# Side-chain requirements of a minibinder against UPF0102 protein GXZ86_02520

The target, UPF0102 protein GXZ86_02520 from Eubacteriales, had the sequence: MKKSYEKGLQGEQIAAQYLEAIGYKILKTRYRIIGGEIDLIVKDGDVTCFVEVKYRPDARLGDALDAITEKKLARIAYAKKVWLQEHPATKTRTDIVEITRAGVRLLKGE

The starting design, an 80-residue minibinder, had the sequence: MSEDREARVGVKQDDDQQLVFVERYTEDGRVEIWMRHYSPDPDAPPPSALEALREGREPPEDVPEEVRELFEEAIEEFLQ

A model of the two together, with the target as the first chain:
């Protein structure tokens, strides 16, 4: 396995490249504030999307998937609220991007 | 009717490789898009951001069978 910084292309960078390839506009990567964080904030047309990135390059069939804890959900919700106070949007969505050996999977929220 | 929704497949050019994608609905009605790069040239360098995915030329076994078959269909129809 290569050193961590050579493998340090973070899942957010991979996710951003794939989302740009299908036409999304990247607004912010690694949005971090006191009490909150969001992996990616992007635009899908007029929809502001808050993206959680799951980077699992070694995942196999049957591997347990990490669940998002209630604490992490609260941190995401708070960061989303702060972002929207500064960048108002009428349409929002929360998406998941999963990166495995199989490729990249975008699951659009409601 | 929701059961009549069909998967969509496609290819987009991304530099010297193609992005192959499968767009479909999950059982609970959400849209999902599976994406991977495909290069017909085995000597082409992998994209720098996707080195960990360089072996995505063949669908892995842990991809749902329906998605794997749609990737293969897209490759046959649009890339070969």
């Amino acid at each position: 396995m290569k050193k961590s910084y050579e493998k340090g292309l973070q899942g957010e960078q991979i996710a951003a490249q794939y989302l740009e390839a299908i036409g999304y506009k990247i607004l912010k990567t690694r949005y971090r504030i006191i009490g909150g964080e969001i992996d990616l904030i992007v635009k899908d047309g007029d929809v502001t999307c808050f993206v959680e990135v799951k980077y699992r390059p070694d995942a196999r069939l049957g591997d347990a998937l990490d669940a998002i804890t209630e604490k992490k959900l609260a941190r995401i919700a708070y960061a989303k609220k702060v972002w929207l106070q500064e960048h108002p949007a009428t349409k929002t969505r929360t998406d998941i991007v999963e990166i495995t050996r199989a490729g990249v999977r975008l699951l659009k929220g409601e | 009717m929701s059961e009549d929704r069909e998967a969509r497949v496609g290819v987009k050019q991304d530099d010297d490789q193609q992005l192959v994608f499968v767009e479909r609905y999950t059982e609970d009605g959400r849209v999902e898009i599976w994406m991977r790069h495909y290069s017909p040239d085995p000597d082409a360098p992998p994209p720098s951001a996707l080195e960990a995915l360089r072996e995505g030329r063949e669908p892995p076994e842990d991809v749902p069978e329906e998605v794997r078959e749609l990737f293969e269909e897209a490759i046959e129809e649009f890339l070969q």

The binder's third strand paired with a target strand, its Val31, Ile33 and Met35 forming backbone hydrogen bonds with target Lys108, Leu106 and Val104, respectively. Alongside lay a helical patch of the target, comprising Tyr18, Ala21 and Ile22, and target loops bearing Leu61 and Ala102.

Every structure and effect reported here came from computational prediction, not measurement. Each trial modified the best design so far, termed the incumbent, and was compared with it.

## The binder's loops and sheet

In trial 1, with Asp62 changed to Glu, predicted binding came out about equal to the incumbent's. This binder loop residue had rested against target Leu61, whereas the longer glutamate found no steady partner. That contact seemed to matter little, and the starting design was retained.

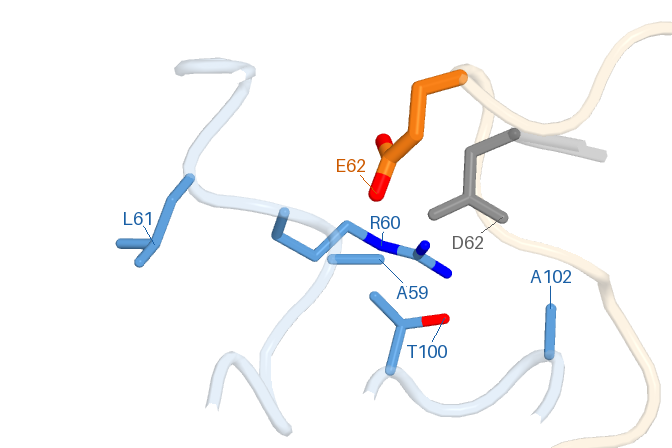
Binder Asp62 to Glu near target Arg60, Leu61 and Ala102, with the old side chain gray, the new one orange and target residues blue. In every panel, a dashed line is a polar contact in that particular model; the text follows the consensus of the predictions, so the two can differ.

Leu19 to Gly with Leu53 to Gln, in trial 2, appeared severely detrimental to modelled binding. Binder Leu19, on the second strand, had covered target Tyr18 and Ala21, while loop residue Leu53 had met target Arg101 and Gly103. The variant could not be placed reliably. Loss of nonpolar surface was a plausible cause, although neither replacement was isolated.

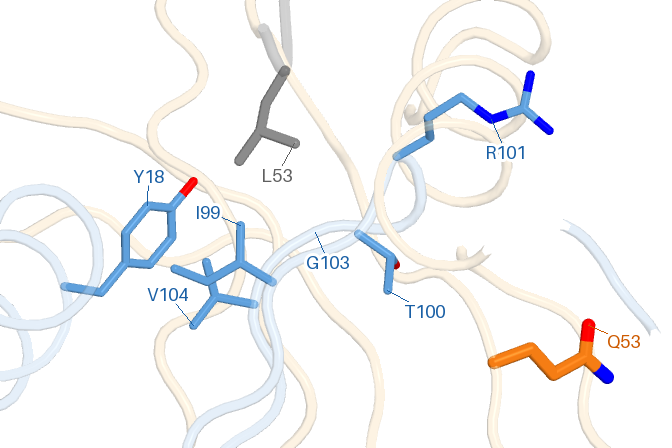
Binder Leu53 to Gln, overlaid on the earlier pose, near target Arg101 and Gly103.

Ala49 to Ser, in trial 3, produced tighter predicted binding and was carried forward. The binder's loop alanine had grazed target Ile14; serine made no lasting contact, but the pose shifted. Binder Glu32, Pro45 and Pro46 gained packing against target Arg105, Gln17 and Tyr18, respectively. Target Tyr18 lost its hydrogen bond with binder His37 and its contact with binder Leu50, and binder Leu53 left target Arg101. The benefit was presumably indirect.

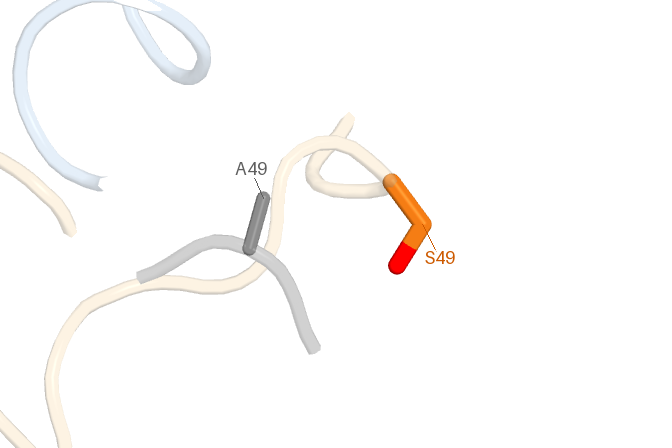
Binder Ala49 to Ser, with the old binder overlaid on the new pose and no target residue close enough to draw.

Computed affinity after Glu32 to Arg, in trial 4, stood far below the incumbent's. The binder's third-strand glutamate had packed against target Arg105 and formed a salt bridge with it. Reversing the charge probably turned attraction into repulsion, and no dependable pose emerged.

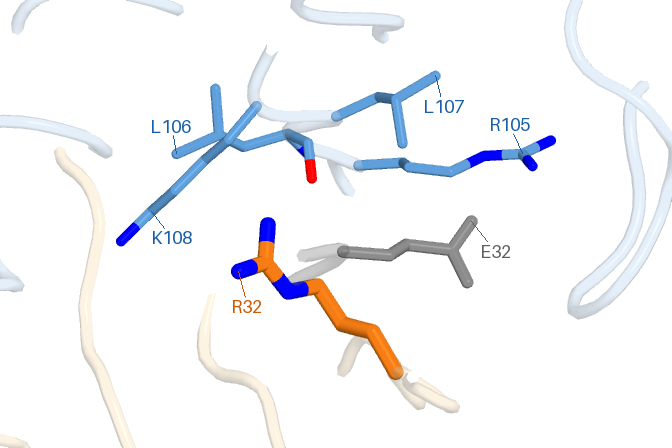
Binder Glu32 to Arg, overlaid on the earlier pose, beside target Arg105 to Lys108.

With Gln18 changed to Tyr in trial 5, predicted binding came out stronger, and the variant became the incumbent. Neither side chain at this second-strand position held steady contact with the target. Binder Arg30 gained contact with target Gly109, while binder Pro46 and Ser48 parted from target Ala21 and Glu20. These changes did not clearly explain the gain.

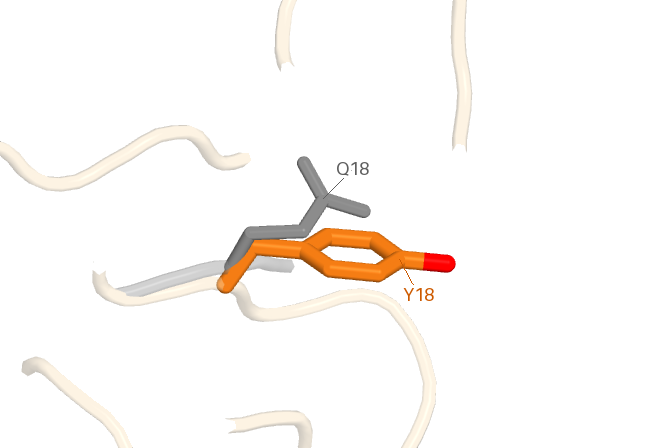
Binder Gln18 to Tyr, with no target residue close enough to draw.

## The target's helical patch

Leu19 to Ser, in trial 6, appeared highly detrimental to predicted binding. The binder's leucine had lain against target Tyr18, and the small, polar serine lost this contact. Binder Arg30 also exchanged its packing on target Gly109 for a hydrogen bond to the target Lys108 backbone. The result suggested that nonpolar cover of the tyrosine was important.

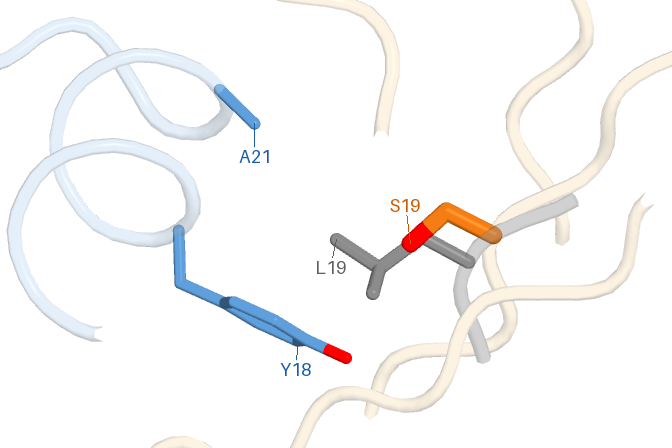
Binder Leu19 to Ser, facing target Tyr18 and Ala21.

Lys12 to Met, in trial 7, left modelled binding essentially unaltered and was not adopted. From the binder's first strand, lysine had only brushed target Ala21, and methionine brushed target Ile22 as well, while binder Arg30 lost target Gly109. The added nonpolar contact was perhaps too glancing to help.

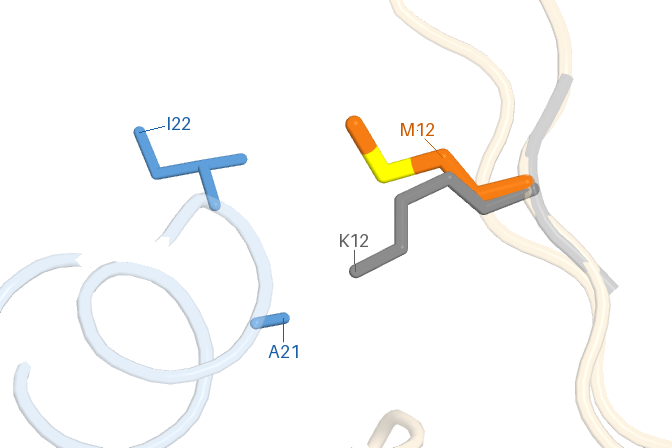
Binder Lys12 to Met, near target Ala21 and Ile22.

Expected affinity after Leu50 to Ala, in trial 8, stood about level with that of the incumbent, which was kept. The binder's loop leucine had by then settled against target Ile22, and alanine gave up that contact. Not every hydrophobic contact with this patch seemed necessary.

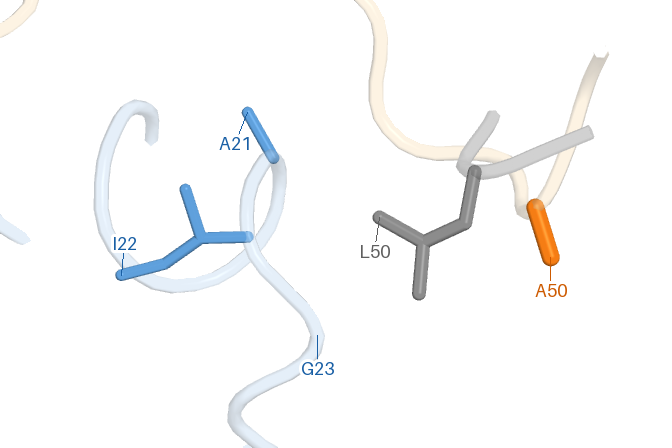
Binder Leu50 to Ala, near target Ala21, Ile22 and Gly23.

## The paired strands and their flanks

With Arg30 changed to Asn and Ile33 to Trp in trial 9, predicted binding came out far weaker than the incumbent's. On the binder's third strand, Arg30 had contacted target Leu107 and Gly109, and Ile33 had both paired with and packed against target Leu106. The variant's placement was uncertain. A bulky indole might have disrupted the pairing, but its effect could not be separated from the asparagine's.

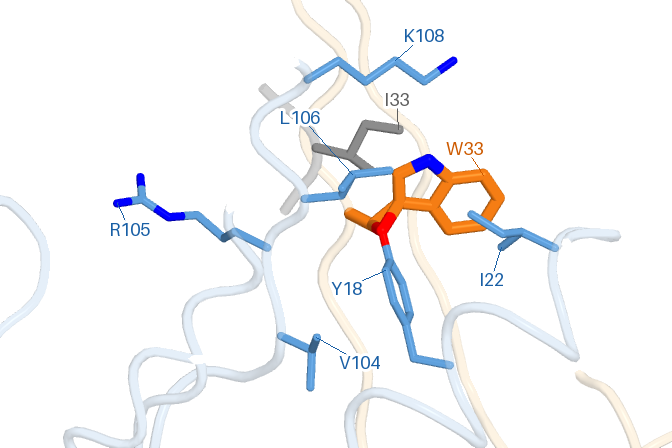
Binder Ile33 to Trp, among target Tyr18, Ile22, Val104 and Leu106.

Leu19 to Tyr with Val31 to Ile, in trial 10, appeared detrimental to computed binding. Binder Ile31 preserved valine's backbone bond and packing with target Lys108. Binder Tyr19 touched target Ala21 as well as Tyr18, but binder Pro46 lost contact with the latter. Both side chains were larger, and either could have impaired the fit.

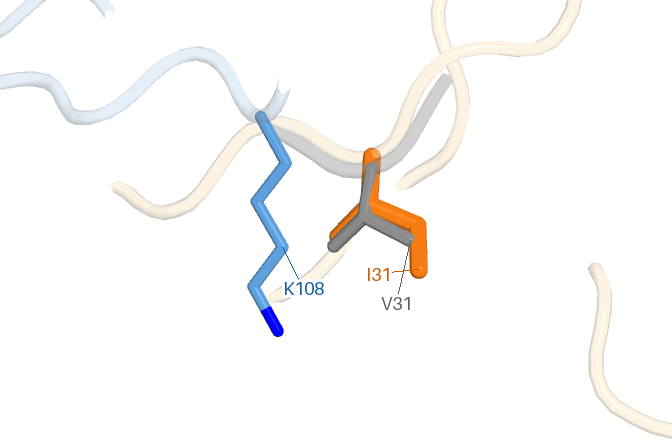
Binder Val31 to Ile, beside target Lys108.

Arg30 to Asp with Glu32 to Tyr, in trial 11, produced much weaker predicted binding. No reliable pose remained. Binder Arg30 had lain against target Leu107 and Gly109, and tyrosine could not reproduce binder Glu32's salt bridge to target Arg105. Loss of that bridge probably contributed, although the aspartate may have done so too.

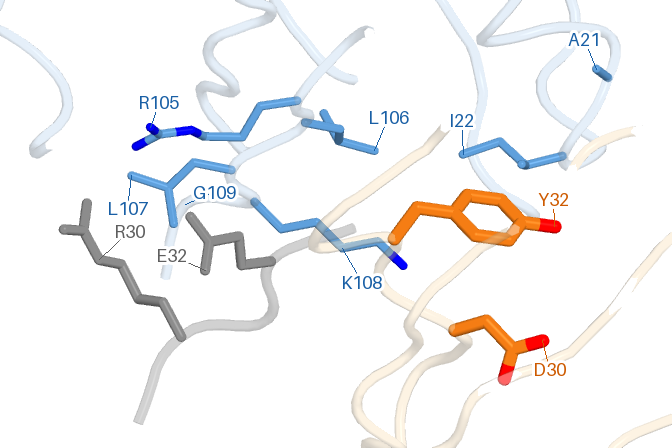
Binder Arg30 to Asp and Glu32 to Tyr, overlaid on the earlier pose, along target Arg105 to Gly109.

Modelled affinity after Glu32 to Leu and Pro42 to Asp, in trial 12, stood far below the incumbent's. Again the binder could not be positioned with confidence. Its loop residue Pro42 had lacked a steady target partner, so leucine's inability to pair with the charge of target Arg105 was the simpler explanation, though an altered loop could not be excluded.

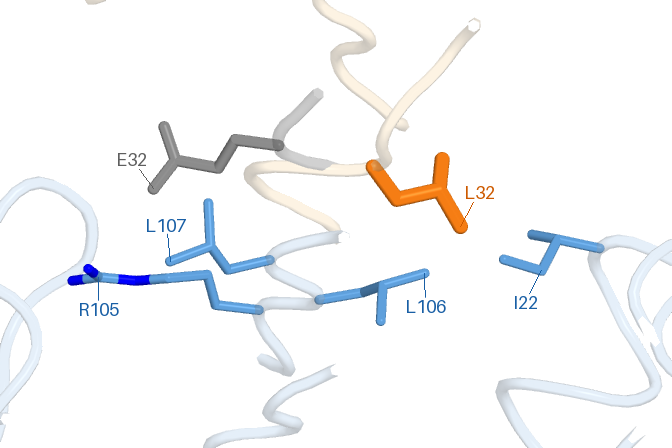
Binder Glu32 to Leu, overlaid on the earlier pose, near target Arg105, Leu106 and Leu107.

With Leu19 and Asp43 both changed to Phe in trial 13, predicted binding came out weaker. Binder Phe19 kept contact with target Tyr18 and added target Ala21. Binder loop position 43 lost a faint contact with target Met1, and binder Arg30 left target Gly109. As in trial 10, a ring at position 19 accompanied a decline without being isolated as its cause.

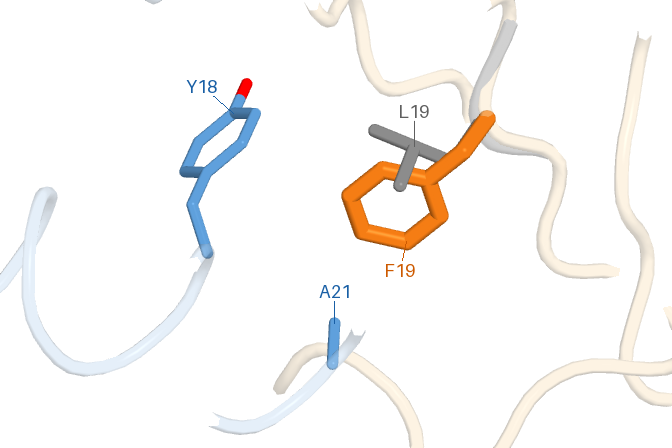
Binder Leu19 to Phe, facing target Tyr18 and Ala21.

Glu32 to Thr with Phe78 to Trp, in trial 14, appeared detrimental to modelled binding. Binder Thr32 leaned on target Leu107 instead of bridging to target Arg105. In the binder's helix, Trp78 lost phenylalanine's contact with target Leu61. Either loss could have accounted for the result.

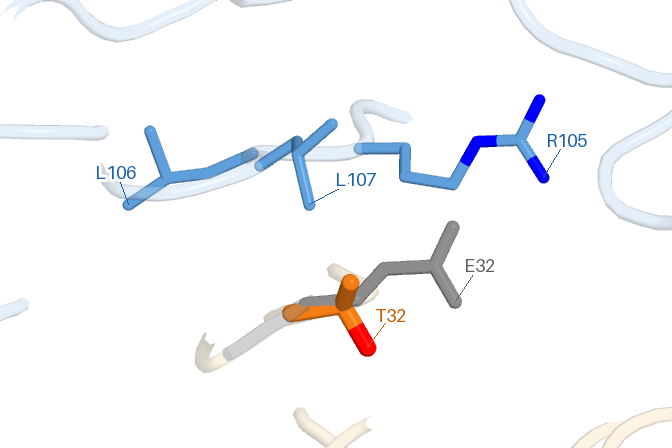
Binder Glu32 to Thr, beside target Arg105, Leu106 and Leu107.

## The surfaces around target Leu61 and Tyr18

Phe21 to Leu with Glu77 to Val, in trial 15, produced tighter predicted binding, and both were carried forward. On the binder's second strand, Leu21 lightly touched target Ile22, where phenylalanine had made no steady contact. In its helix, Val77 packed against target Leu61, which glutamate had only skimmed. Binder Trp34, Glu73 and Phe78 gained contacts with target Ala102, Leu61 and Gly62, respectively. Valine plausibly suited the target's leucine better than a carboxylate had, but the gain could be assigned only to the pair.

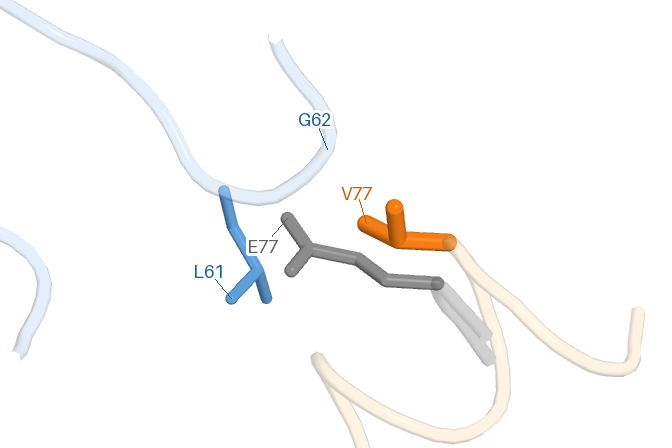
Binder Glu77 to Val, beside target Leu61 and Gly62.

Computed affinity after Lys12 to Phe and His37 to Lys, in trial 16, stood below the new incumbent's. Binder Phe12 lost the marginal contact with target Ala21. On the binder's third strand, Lys37 still met target Tyr18, and binder Pro45 gained contact with target Gln17. Histidine's ring may have fitted the tyrosine better, but the contacts did not establish a cause.

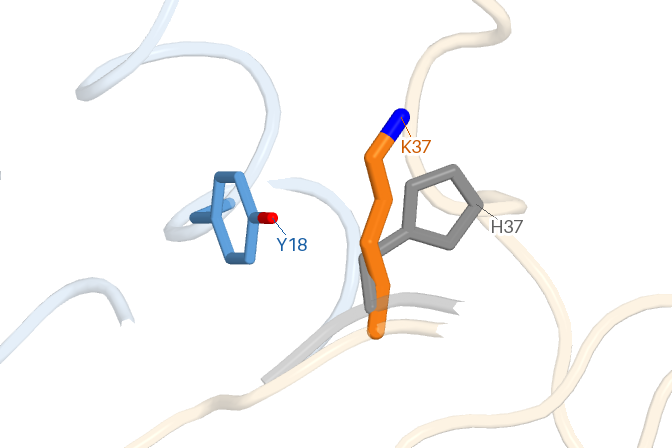
Binder His37 to Lys, beside target Tyr18.

With Leu19 changed to Trp in trial 17, predicted binding came out weaker. Both binder side chains lay against target Tyr18, so no lost contact explained the decline. Together with the serine result, this suggested that the position preferred a nonpolar side chain of moderate size.

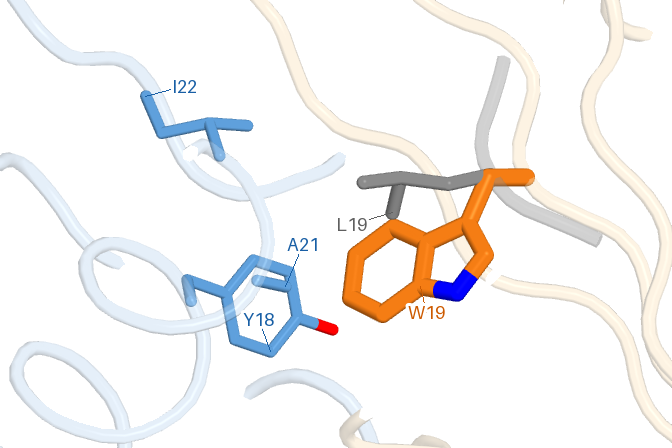
Binder Leu19 to Trp, facing target Tyr18, Ala21 and Ile22.

## The strand edge at target Lys108

Val31 to Pro, in trial 18, appeared inconsequential for predicted binding and was not adopted. Binder Pro31 retained the packing and backbone hydrogen bond with target Lys108, whose backbone also gained a bond from binder Arg30. Proline lacks an amide hydrogen and often disrupts strands, but its carbonyl can still accept a hydrogen bond, which may explain the tolerance.

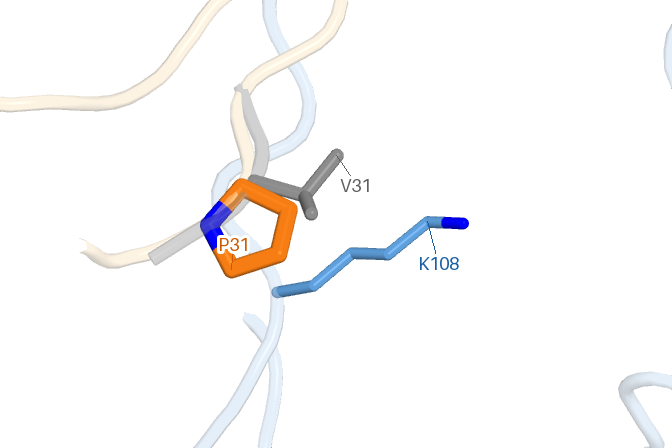
Binder Val31 to Pro, beside target Lys108.

Arg30 to Lys, in trial 19, left computed binding about the same, and the incumbent remained. Binder Lys30 contacted target Glu110 in place of target Leu107, while binder Met35 gained contact with target Arg105. Either long, positively charged side chain seemed acceptable here.

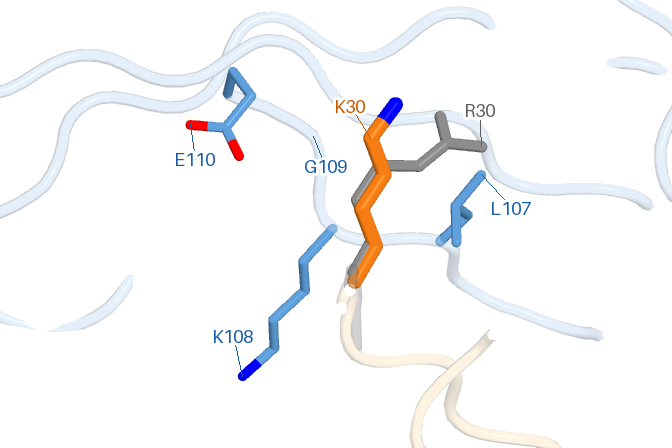
Binder Arg30 to Lys, along target Leu107 to Glu110.

## The interface as a whole

The best design arose in trial 15 and was predicted to bind far better than the start, with a confidently modelled interface. It carried Gln18 to Tyr, Phe21 to Leu, Ala49 to Ser and Glu77 to Val.

Its sequence was: MSEDREARVGVKQDDDQYLVLVERYTEDGRVEIWMRHYSPDPDAPPPSSLEALREGREPPEDVPEEVRELFEEAIEVFLQ

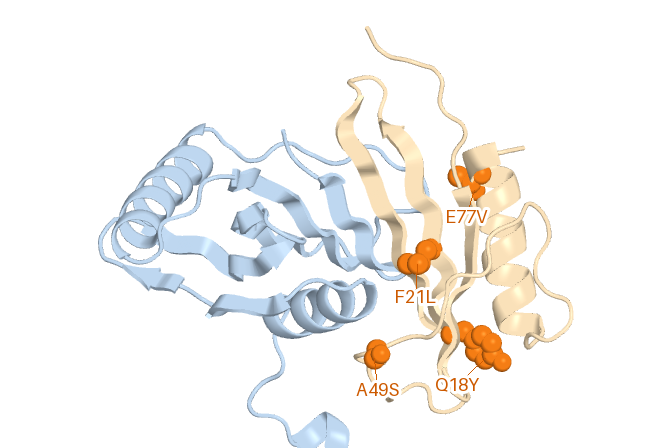
The final complex, with the target pale blue, the binder pale orange and side chains differing from the start shown as orange spheres.

The predictions favored a binder strand paired with target Val104 to Lys108 through positions 31, 33 and 35, with glutamate at position 32 opposite target Arg105. They also favored a medium-sized aliphatic residue, leucine, at binder position 19 against target Tyr18, which binder Met35, His37 and Pro46 helped to cover. Around target Leu61, the preferred design presented nonpolar surface from Trp34, Val77 and Phe78, although Val77 was tested only alongside Leu21. Binder Ser49 and Tyr18 each helped without steady target contact.

The predictions disfavored reversing the charge at binder position 32, and every variant lacking that glutamate fared worse. They likewise argued against small or aromatic residues at position 19 and, less certainly, against added bulk at position 33. Binder positions 12, 30, 31, 50 and 62 tolerated the single replacements tried, but gained no predicted affinity from them.